# Tuning a minibinder against a fungal BolA-like protein

Our target was a BolA-like protein from fungi.

Target sequence: MLARLRPRSLRFYSTPSPPSGLSNNERALYQKLAKRFSPTALNVQDVSGGCGDFYAIVIASDEFKGLSKIKQHKLVNSALAEEIKSMHGLQLQTMLPGGK

Starting minibinder: QNYKYYYVDYIYKDGTVRRQTMILRDDLSDEEVVNLTSMTVSEEEAKKLEFVRIVLVDAPGRSIYMKFDGNEYFYYYKDQ

Structure prediction before any mutation:
């Protein structure tokens, strides 16, 4: 088994408009998360080399207040229930506004 | 569809630890989990890492370790 590391940068985007340069699948996920969570920060990136089956997501929202990290993650997973059926999964970071 | 929650601990040569969460399909092999995890680490970051530890959230006694040898990843287990 061979795997090589590749350079990667995180992108943060504000709602309500998706940024240019997203793939169709990234845009669809971005728009759904933006609508559901009204995030103060949102990044969606296909990290599977364009295959659309593994994503890294960073999301900050007031909707996460009062929830444990695991509950915050389950909330996002539930919001993407239909999309995640066609994926291997996602790497997920949730925060309160201001980076918590 | 059922999912597994993993903590991914990035252990750096300087002693820092960073934790992320992955939510993955429950039908992936350990090799597939390692391959997906490797996609989350840039080449620059890999040079700073001592190893990466992958732990199931609901069964933390079983861990997958992966290391970068400068060219490729390999993975192994540690007994708890």
């Amino acid at each position: 088994m061979l795997a090589r590391l590749r350079p990667r940068s995180l992108r943060f985007y504000s709602t309500p408009s998706p940024p240019s340069g997203l793939s169709n699948n990234e845009r669809a996920l971005y728009q759904k998360l933006a609508k559901r969570f009204s995030p103060t920060a949102l990044n969606v990136q296909d990290v599977s080399g364009g295959c659309g089956d593994f994503y890294a997501i960073v999301i900050a929202s007031d909707e996460f207040k009062g929830l444990s990290k695991i509950k915050q993650h389950k909330l996002v997973n539930s919001a993407l229930a239909e999309e995640i059926k066609s994926m291997h999964g996602l790497q997920l970071q949730t925060m309160l506004p201001g980076g918590k | 569809q059922n999912y597994k929650y993993y903590y991914v601990d990035y252990i750096y040569k300087d002693g820092t630890v960073r934790r992320q969460t992955m939510i993955l399909r429950d039908d992936l092999s350990d090799e597939e989990v390692v391959n997906l995890t490797s996609m989350t680490v840039s080449e620059e970051e890999a040079k700073k890492l001592e190893f990466v530890r992958i732990v199931l959230v609901d069964a933390p006694g079983r861990s997958i370790y992966m290391k970068f040898d400068g060219n490729e990843y390999f993975y192994y287990y540690k007994d708890q």

Every structure described here, and every gain, loss or tie in binding, was computed rather than measured.

## I23->H + L36->I

We begin with two hydrophobic binder residues. I23, on strand 2, lay against target N77 and L90 and shared a backbone hydrogen bond with L90. L36, on helix 1, touched target F54 and H88.

The double mutant was predicted to bind far less avidly than the starting design, which remained the current lead. It could not be placed reliably on the target. A polar ring at 23 or altered branching at 36 may have spoiled the fit.

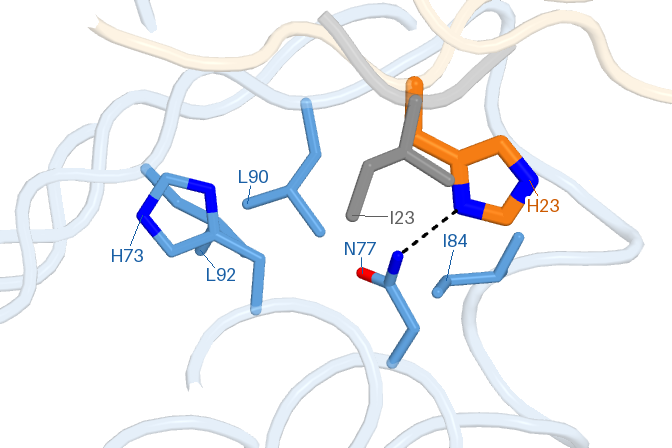
I23->H near target N77, L90 and L92, with the old side chain gray, the new one orange and target residues blue. Dashes in these pictures mark polar contacts in a single prediction; the description keeps to bonds found in a majority of the models.

## Q20->Y

Also on strand 2, binder Q20 rested on target Q91 and hydrogen-bonded to Q93.

With tyrosine in place, predicted binding was about the same, and the lead stood. Y20 lay against both glutamines without the hydrogen bond, so its broad ring perhaps repaid that loss.

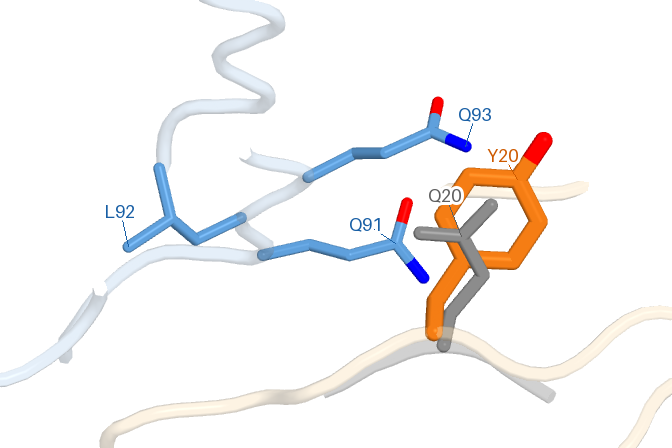
Q20->Y beside target Q91, L92 and Q93.

## R18->E + Q20->F + E43->K + Y73->P

Of these binder residues, only Q20 had steady partners, target Q91 and Q93. R18 sat on strand 2, E43 on helix 2 and Y73 on strand 5.

With all four mutations installed, the candidate was modelled as a roughly equivalent binder and was set aside. E18 formed a salt bridge with target R4, and F20 touched target R6, Q91 and Q93. The binder also shifted, and its L28 left target H88, so gains and losses may have cancelled.

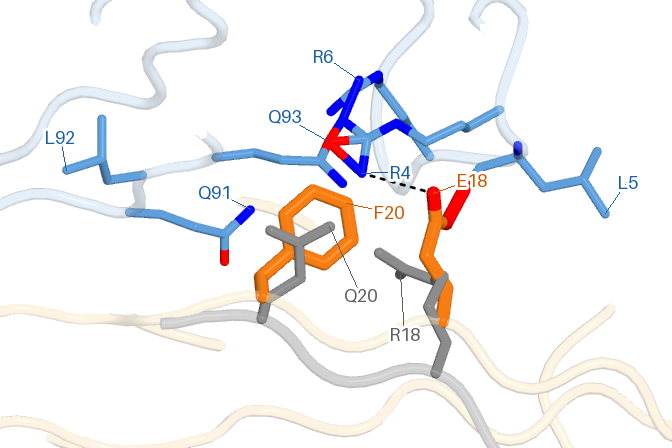
Q20->F + R18->E with target R4, R6, Q91 and Q93.

## N35->Y + M39->W

Over on binder helix 1, N35 had no lasting target contact, while M39 grazed target V47, S48 and F54.

The computed effect on binding was negative, and the lead stayed. No dependable bound arrangement emerged, so crowding by the two large rings was only a guess at the cause.

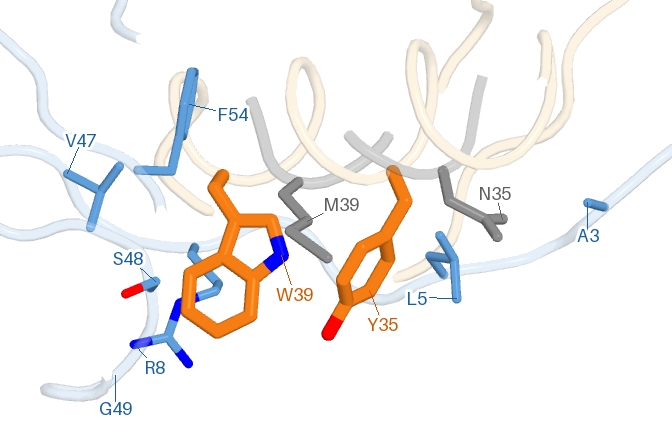
M39->W + N35->Y with target residues including V47, S48 and F54.

## Q20->T + T21->S

Binder Q20 met target Q91 and Q93. Its neighbor T21 touched target H73 and paired backbones with target L92.

Think of this pair as about neutral for predicted binding; neither mutation was kept. T20 touched both glutamines and hydrogen-bonded to Q91, while S21 retained the old contacts and added a hydrogen bond to H73. The binder moved, however, separating its L28 from target H88, which possibly offset any benefit.

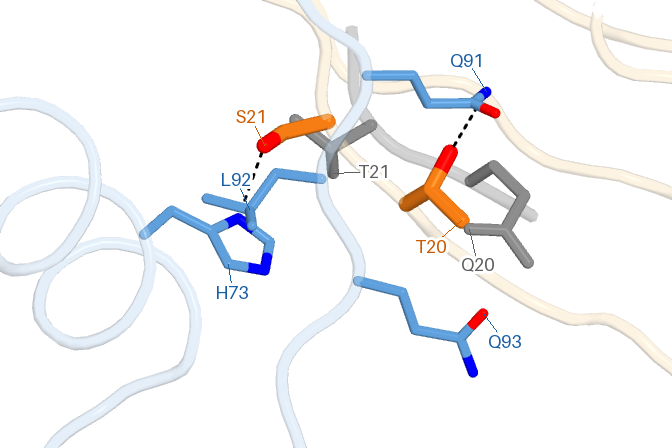
T21->S + Q20->T opposite target H73, Q91, L92 and Q93.

## M22->H + Y73->P

Binder M22, on strand 2, lay against target F54 and Q91. Binder Y73 had no regular partner on the target.

This mutant was expected to bind more avidly, and it became the current lead. H22 kept both contacts and added a hydrogen bond to Q91. Elsewhere, binder Y5 reached target H73, and binder V57 reached target I70. Histidine's polar ring plausibly suited a spot bordered by an aromatic group and an amide, although neither mutation was tested alone.

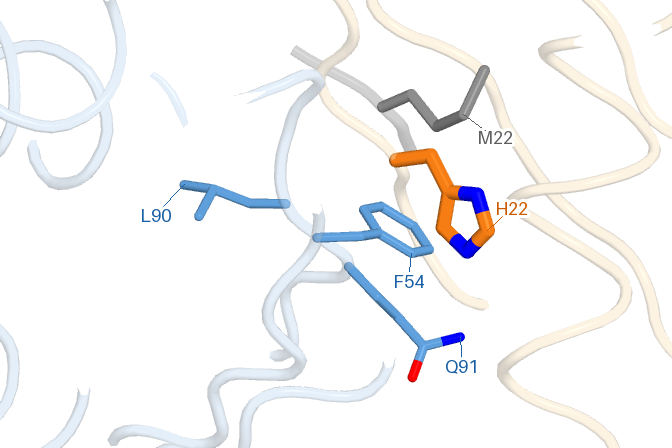
M22->H beside target F54, L90 and Q91.

## Y5->L + Q20->Y + L24->F + S38->A

On binder strand 1, Y5 touched target H73 and K74. On strand 2, Q20 met target Q91 and Q93, and L24 met target F54 and G89. S38, on helix 1, had no stable contact.

With these mutations in place, predicted binding was far worse, and all were dropped. In a shifted complex, binder L5 touched target I70 instead, Y20 kept only Q91, and F24 kept only F54, although binder I23 gained contact with target L90. Since Q20->Y had been tolerated earlier, suspicion fell on the other mutations.

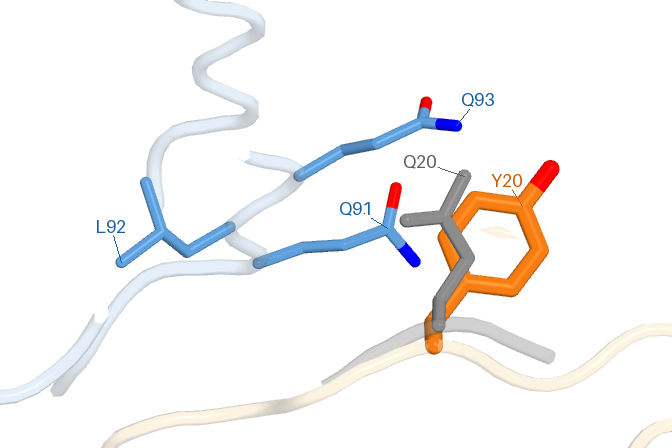
Q20->Y alongside target Q91, L92 and Q93.

## Y3->F

Binder Y3, on strand 1, leaned on target I84, and this mutation removed just its hydroxyl.

With phenylalanine installed, the candidate was predicted to be an essentially equivalent binder, so the lead was unchanged. F3 still touched I84, and binder R25 picked up target M87. The hydroxyl apparently mattered little against a hydrocarbon side chain.

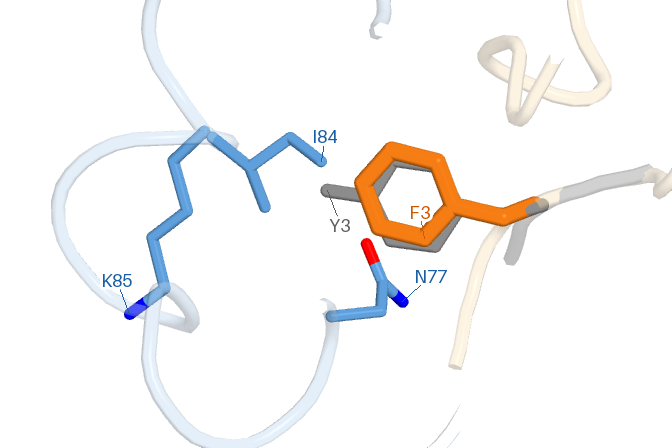
Y3->F near target N77, I84 and K85.

## L36->V + F68->Y

Binder L36 reached from helix 1 to target F54 and H88, whereas F68, on strand 4, made no persistent contact.

The predicted effect on binding was strongly negative, and the pair was discarded. There was no trustworthy complex to inspect. Valine, like the earlier isoleucine, branches close to the backbone and may have fitted this helix poorly, but both came with a second mutation.

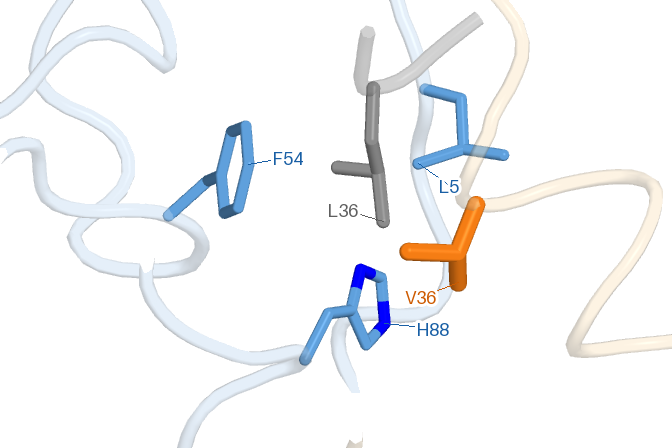
L36->V laid onto the earlier design's pose, near target L5, F54 and H88.

## R25->Y

Binder R25, on strand 2, lay against target H88, and their backbones shared a hydrogen bond.

Think of this mutation as a large downgrade to predicted binding, so arginine stayed. The binder's placement became uncertain. Tyrosine can make the same backbone bond, which suggested a side-chain problem, perhaps the lost charge or a rigid ring replacing a flexible chain.

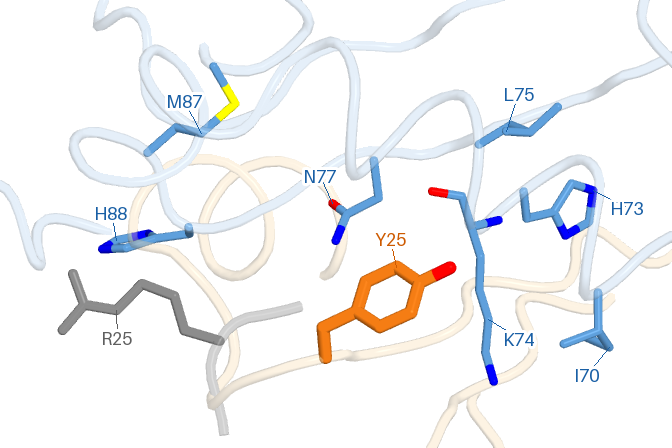
R25->Y laid onto the earlier design's pose, with target residues including N77, M87 and H88.

## Y3->F + Q20->Y + V33->I + F74->Y

Here two familiar mutations returned. Binder Y3 touched target I84, and binder Q20 met target Q91 and Q93. Neither V33, on helix 1, nor F74, on strand 5, steadily engaged the target.

The mutant was predicted to bind more avidly and took over as the current lead. F3 and Y20 lay against the same partners, I33 and Y74 found none, and binder L24 lost target G89. These contacts did not explain the gain. Y3->F and Q20->Y had each been about neutral alone, so the combination, or a change within the binder's fold, may have been responsible.

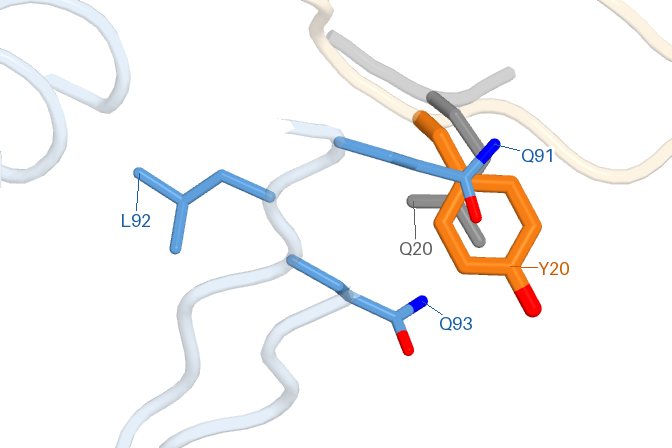
Q20->Y facing target Q91, L92 and Q93.

## T40->V

Binder T40, on helix 1, touched target F54 and Q91. Valine swapped its hydroxyl for a methyl group.

With valine in place, modelled binding was worse, and threonine stayed. V40 kept both contacts and added target V47, while binder Y7 reached target I70. But binder Y10 lost its hydrogen bond to Q91, hinting that the polar surroundings of that glutamine mattered more than extra hydrophobic contact.

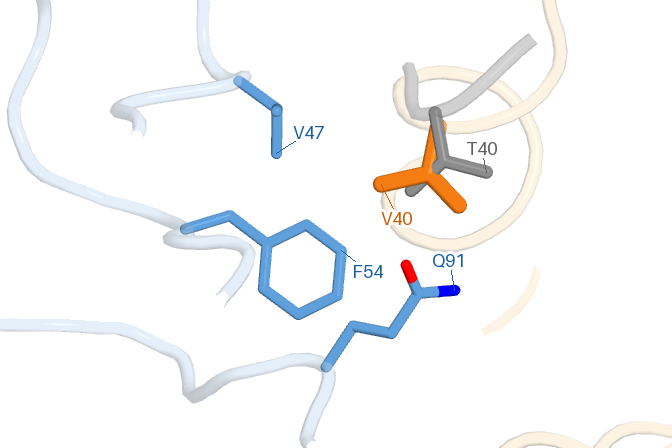
T40->V among target V47, F54 and Q91.

## T21->V + H22->L

By now, binder T21 both touched and hydrogen-bonded to target H73, besides pairing backbones with L92. Binder H22 lay against target F54 and Q91, hydrogen-bonding to the latter.

With both mutations installed, the candidate was computed to be a far inferior binder and was rejected. The packing and backbone pairing survived, but both side-chain hydrogen bonds vanished, and binder I23 traded target H73 for L90. Leaving polar target groups without partners was a likely cost, though neither mutation's share was isolated.

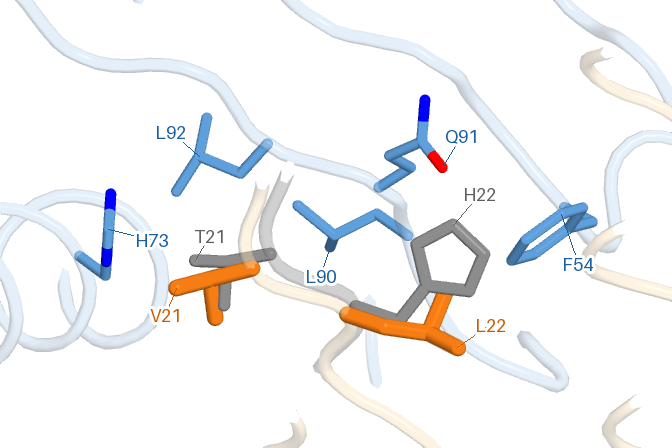
T21->V + H22->L with target F54, H73, Q91 and L92.

## Y7->L

Binder Y7, on strand 1, only brushed target I70.

The predicted effect of leucine on binding was positive, making this the current lead. L7 itself had no steady target contact, but binder Y5 replaced binder V57 against I70. The benefit seemed indirect, with the smaller side chain perhaps letting nearby Y5 settle against the target helix.

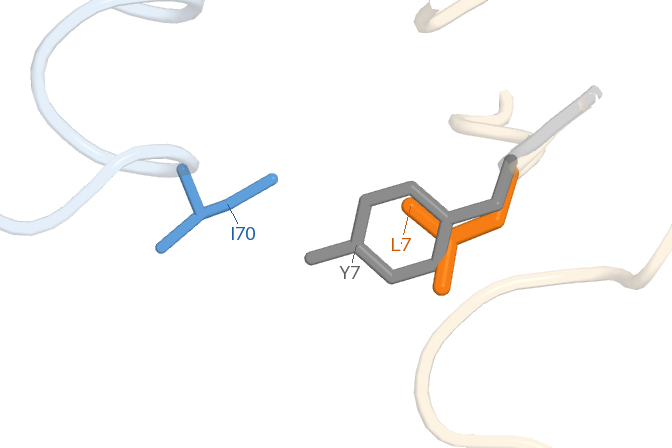
Y7->L near target I70.

## T40->V

The same valine mutation now came up in the L7 background, where binder T40 rested on target Q91 alone.

Think of it again as a downgrade to predicted binding, leaving the lead unchanged. V40 touched target V47, F54 and Q91, this time without costing binder Y10 its hydrogen bond. Removal of threonine's own hydroxyl beside Q91 was therefore a better explanation for both results.

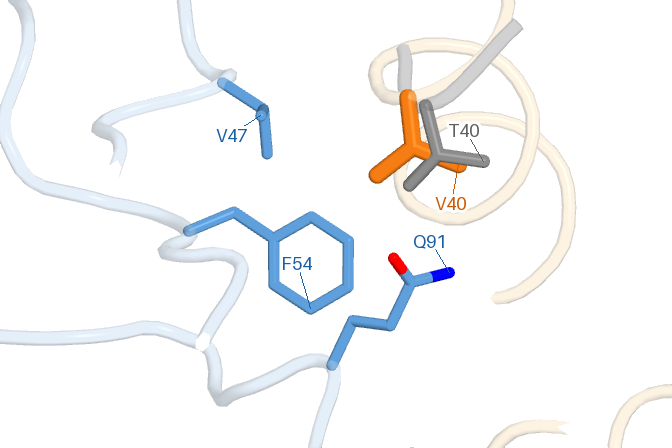
T40->V beside target V47, F54 and Q91.

## F3->I + I23->V

Binder F3 rested on target I84. Binder I23 touched target N77 and paired backbones with L90.

This mutant was expected to bind less avidly and was not kept. I3 merely skimmed N77 and I84. V23 held the old contacts and added target L92, and binder Y5 gained a hydrogen bond to N77. The two smaller side chains may have filled the space less snugly despite those additions.

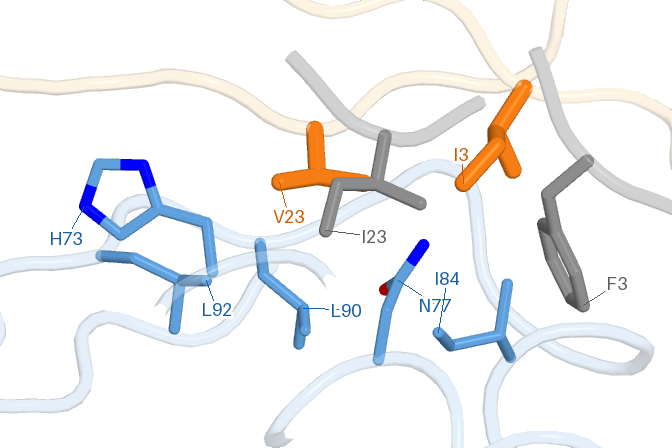
I23->V + F3->I near target N77, I84, L90 and L92.

## Y10->Q + M39->L

Binder Y10, on strand 1, hydrogen-bonded to target Q91, and binder M39, on helix 1, now rested on target S48.

With this pair in place, computed binding was worse, and the lead held. Q10 had no lasting contact, and L39 only grazed target V47 and S48, although binder T40 gained a hydrogen bond to Q91. Either replacement may have lacked the necessary reach.

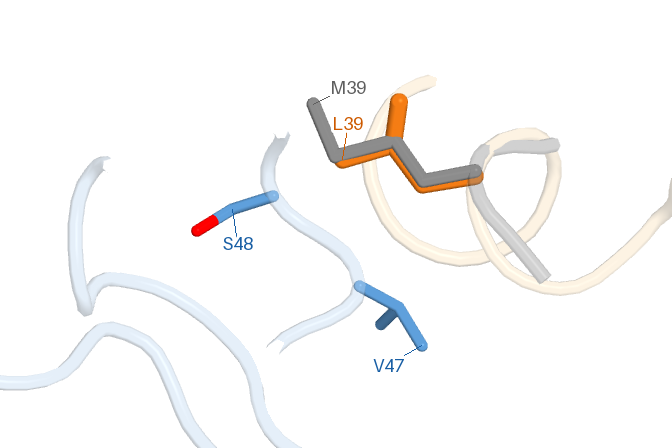
M39->L next to target V47 and S48.

## L24->W + L36->N

Both binder leucines lay against target F54, and L36 also touched target H88.

With tryptophan and asparagine installed, the candidate was predicted to be a far inferior binder and was dropped. No credible placement emerged. Excess bulk at 24 or polarity at 36 could have disrupted the hydrophobic cluster around F54.

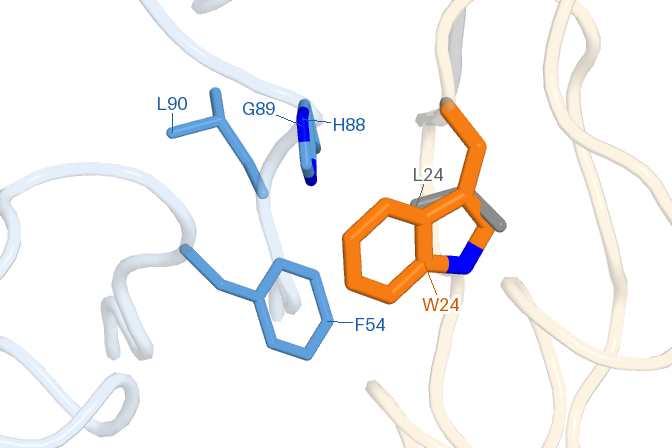
L24->W laid onto the earlier design's pose, near target F54, H88, G89 and L90.

## Y10->R

This mutation changed only binder Y10, the strand 1 residue hydrogen-bonded to target Q91.

The modelled effect on binding was negative, so tyrosine stayed. R10 scarcely met Q91. Like glutamine, arginine can form hydrogen bonds, but both are flexible, and tyrosine's rigid ring probably held its polar group in position better.

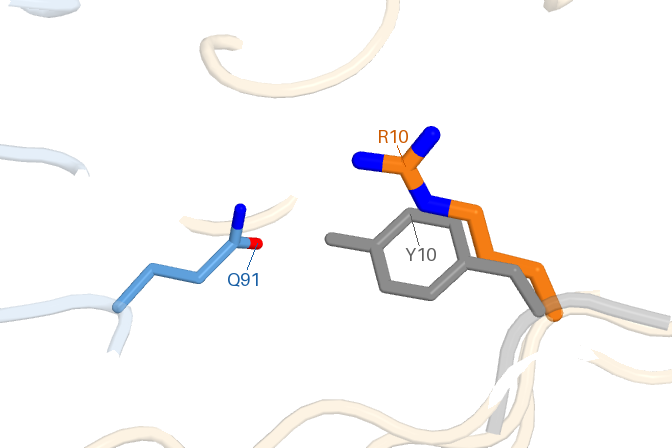
Y10->R beside target Q91.

## The final design and what this target wants

The best design overall carried Y3->F + Y7->L + Q20->Y + M22->H + V33->I + Y73->P + F74->Y. It was predicted to bind far better than the starting design, with a confidently modelled interface.

Final sequence: QNFKYYLVDYIYKDGTVRRYTHILRDDLSDEEIVNLTSMTVSEEEAKKLEFVRIVLVDAPGRSIYMKFDGNEPYYYYKDQ

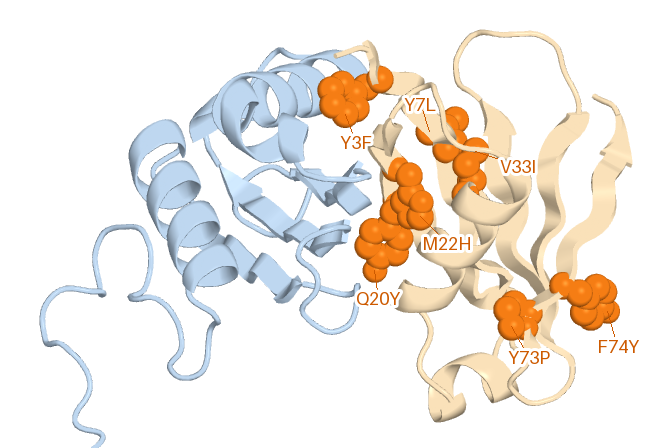
The whole final complex, with the target pale blue, the binder pale orange and side chains that differ from the start as orange spheres.

So what did the predictions favor? The foundation was a binder strand paired with the target's, with backbone hydrogen bonds from binder T21, I23 and R25 to target L92, L90 and H88, respectively.

Around target F54, they favored binder leucines at 24 and 36. Around target Q91, they favored polar groups: tyrosine at binder position 10, threonine at 40 and histidine at 22, which also touched F54. Toward the target's helices, the preferred binder offered a small hydroxyl side chain at 21 for H73, isoleucine at 23 for N77, an aromatic ring at 3 for I84, and tyrosine at 5 for I70, H73 and K74. It also kept arginine at 25 and methionine at 39, and did better with leucine than tyrosine at 7. Position 20 was forgiving.

The clearest things to avoid, each predicted to weaken binding on its own, were tyrosine at 25, arginine at 10 and valine at 40. Combined mutations also cautioned against large rings at 24 or 39, replacing L36, shrinking 3 and 23 together, and making 21 and 22 purely hydrophobic. Overall, the predictions favored matching each patch's shape and polarity over simply adding contacts.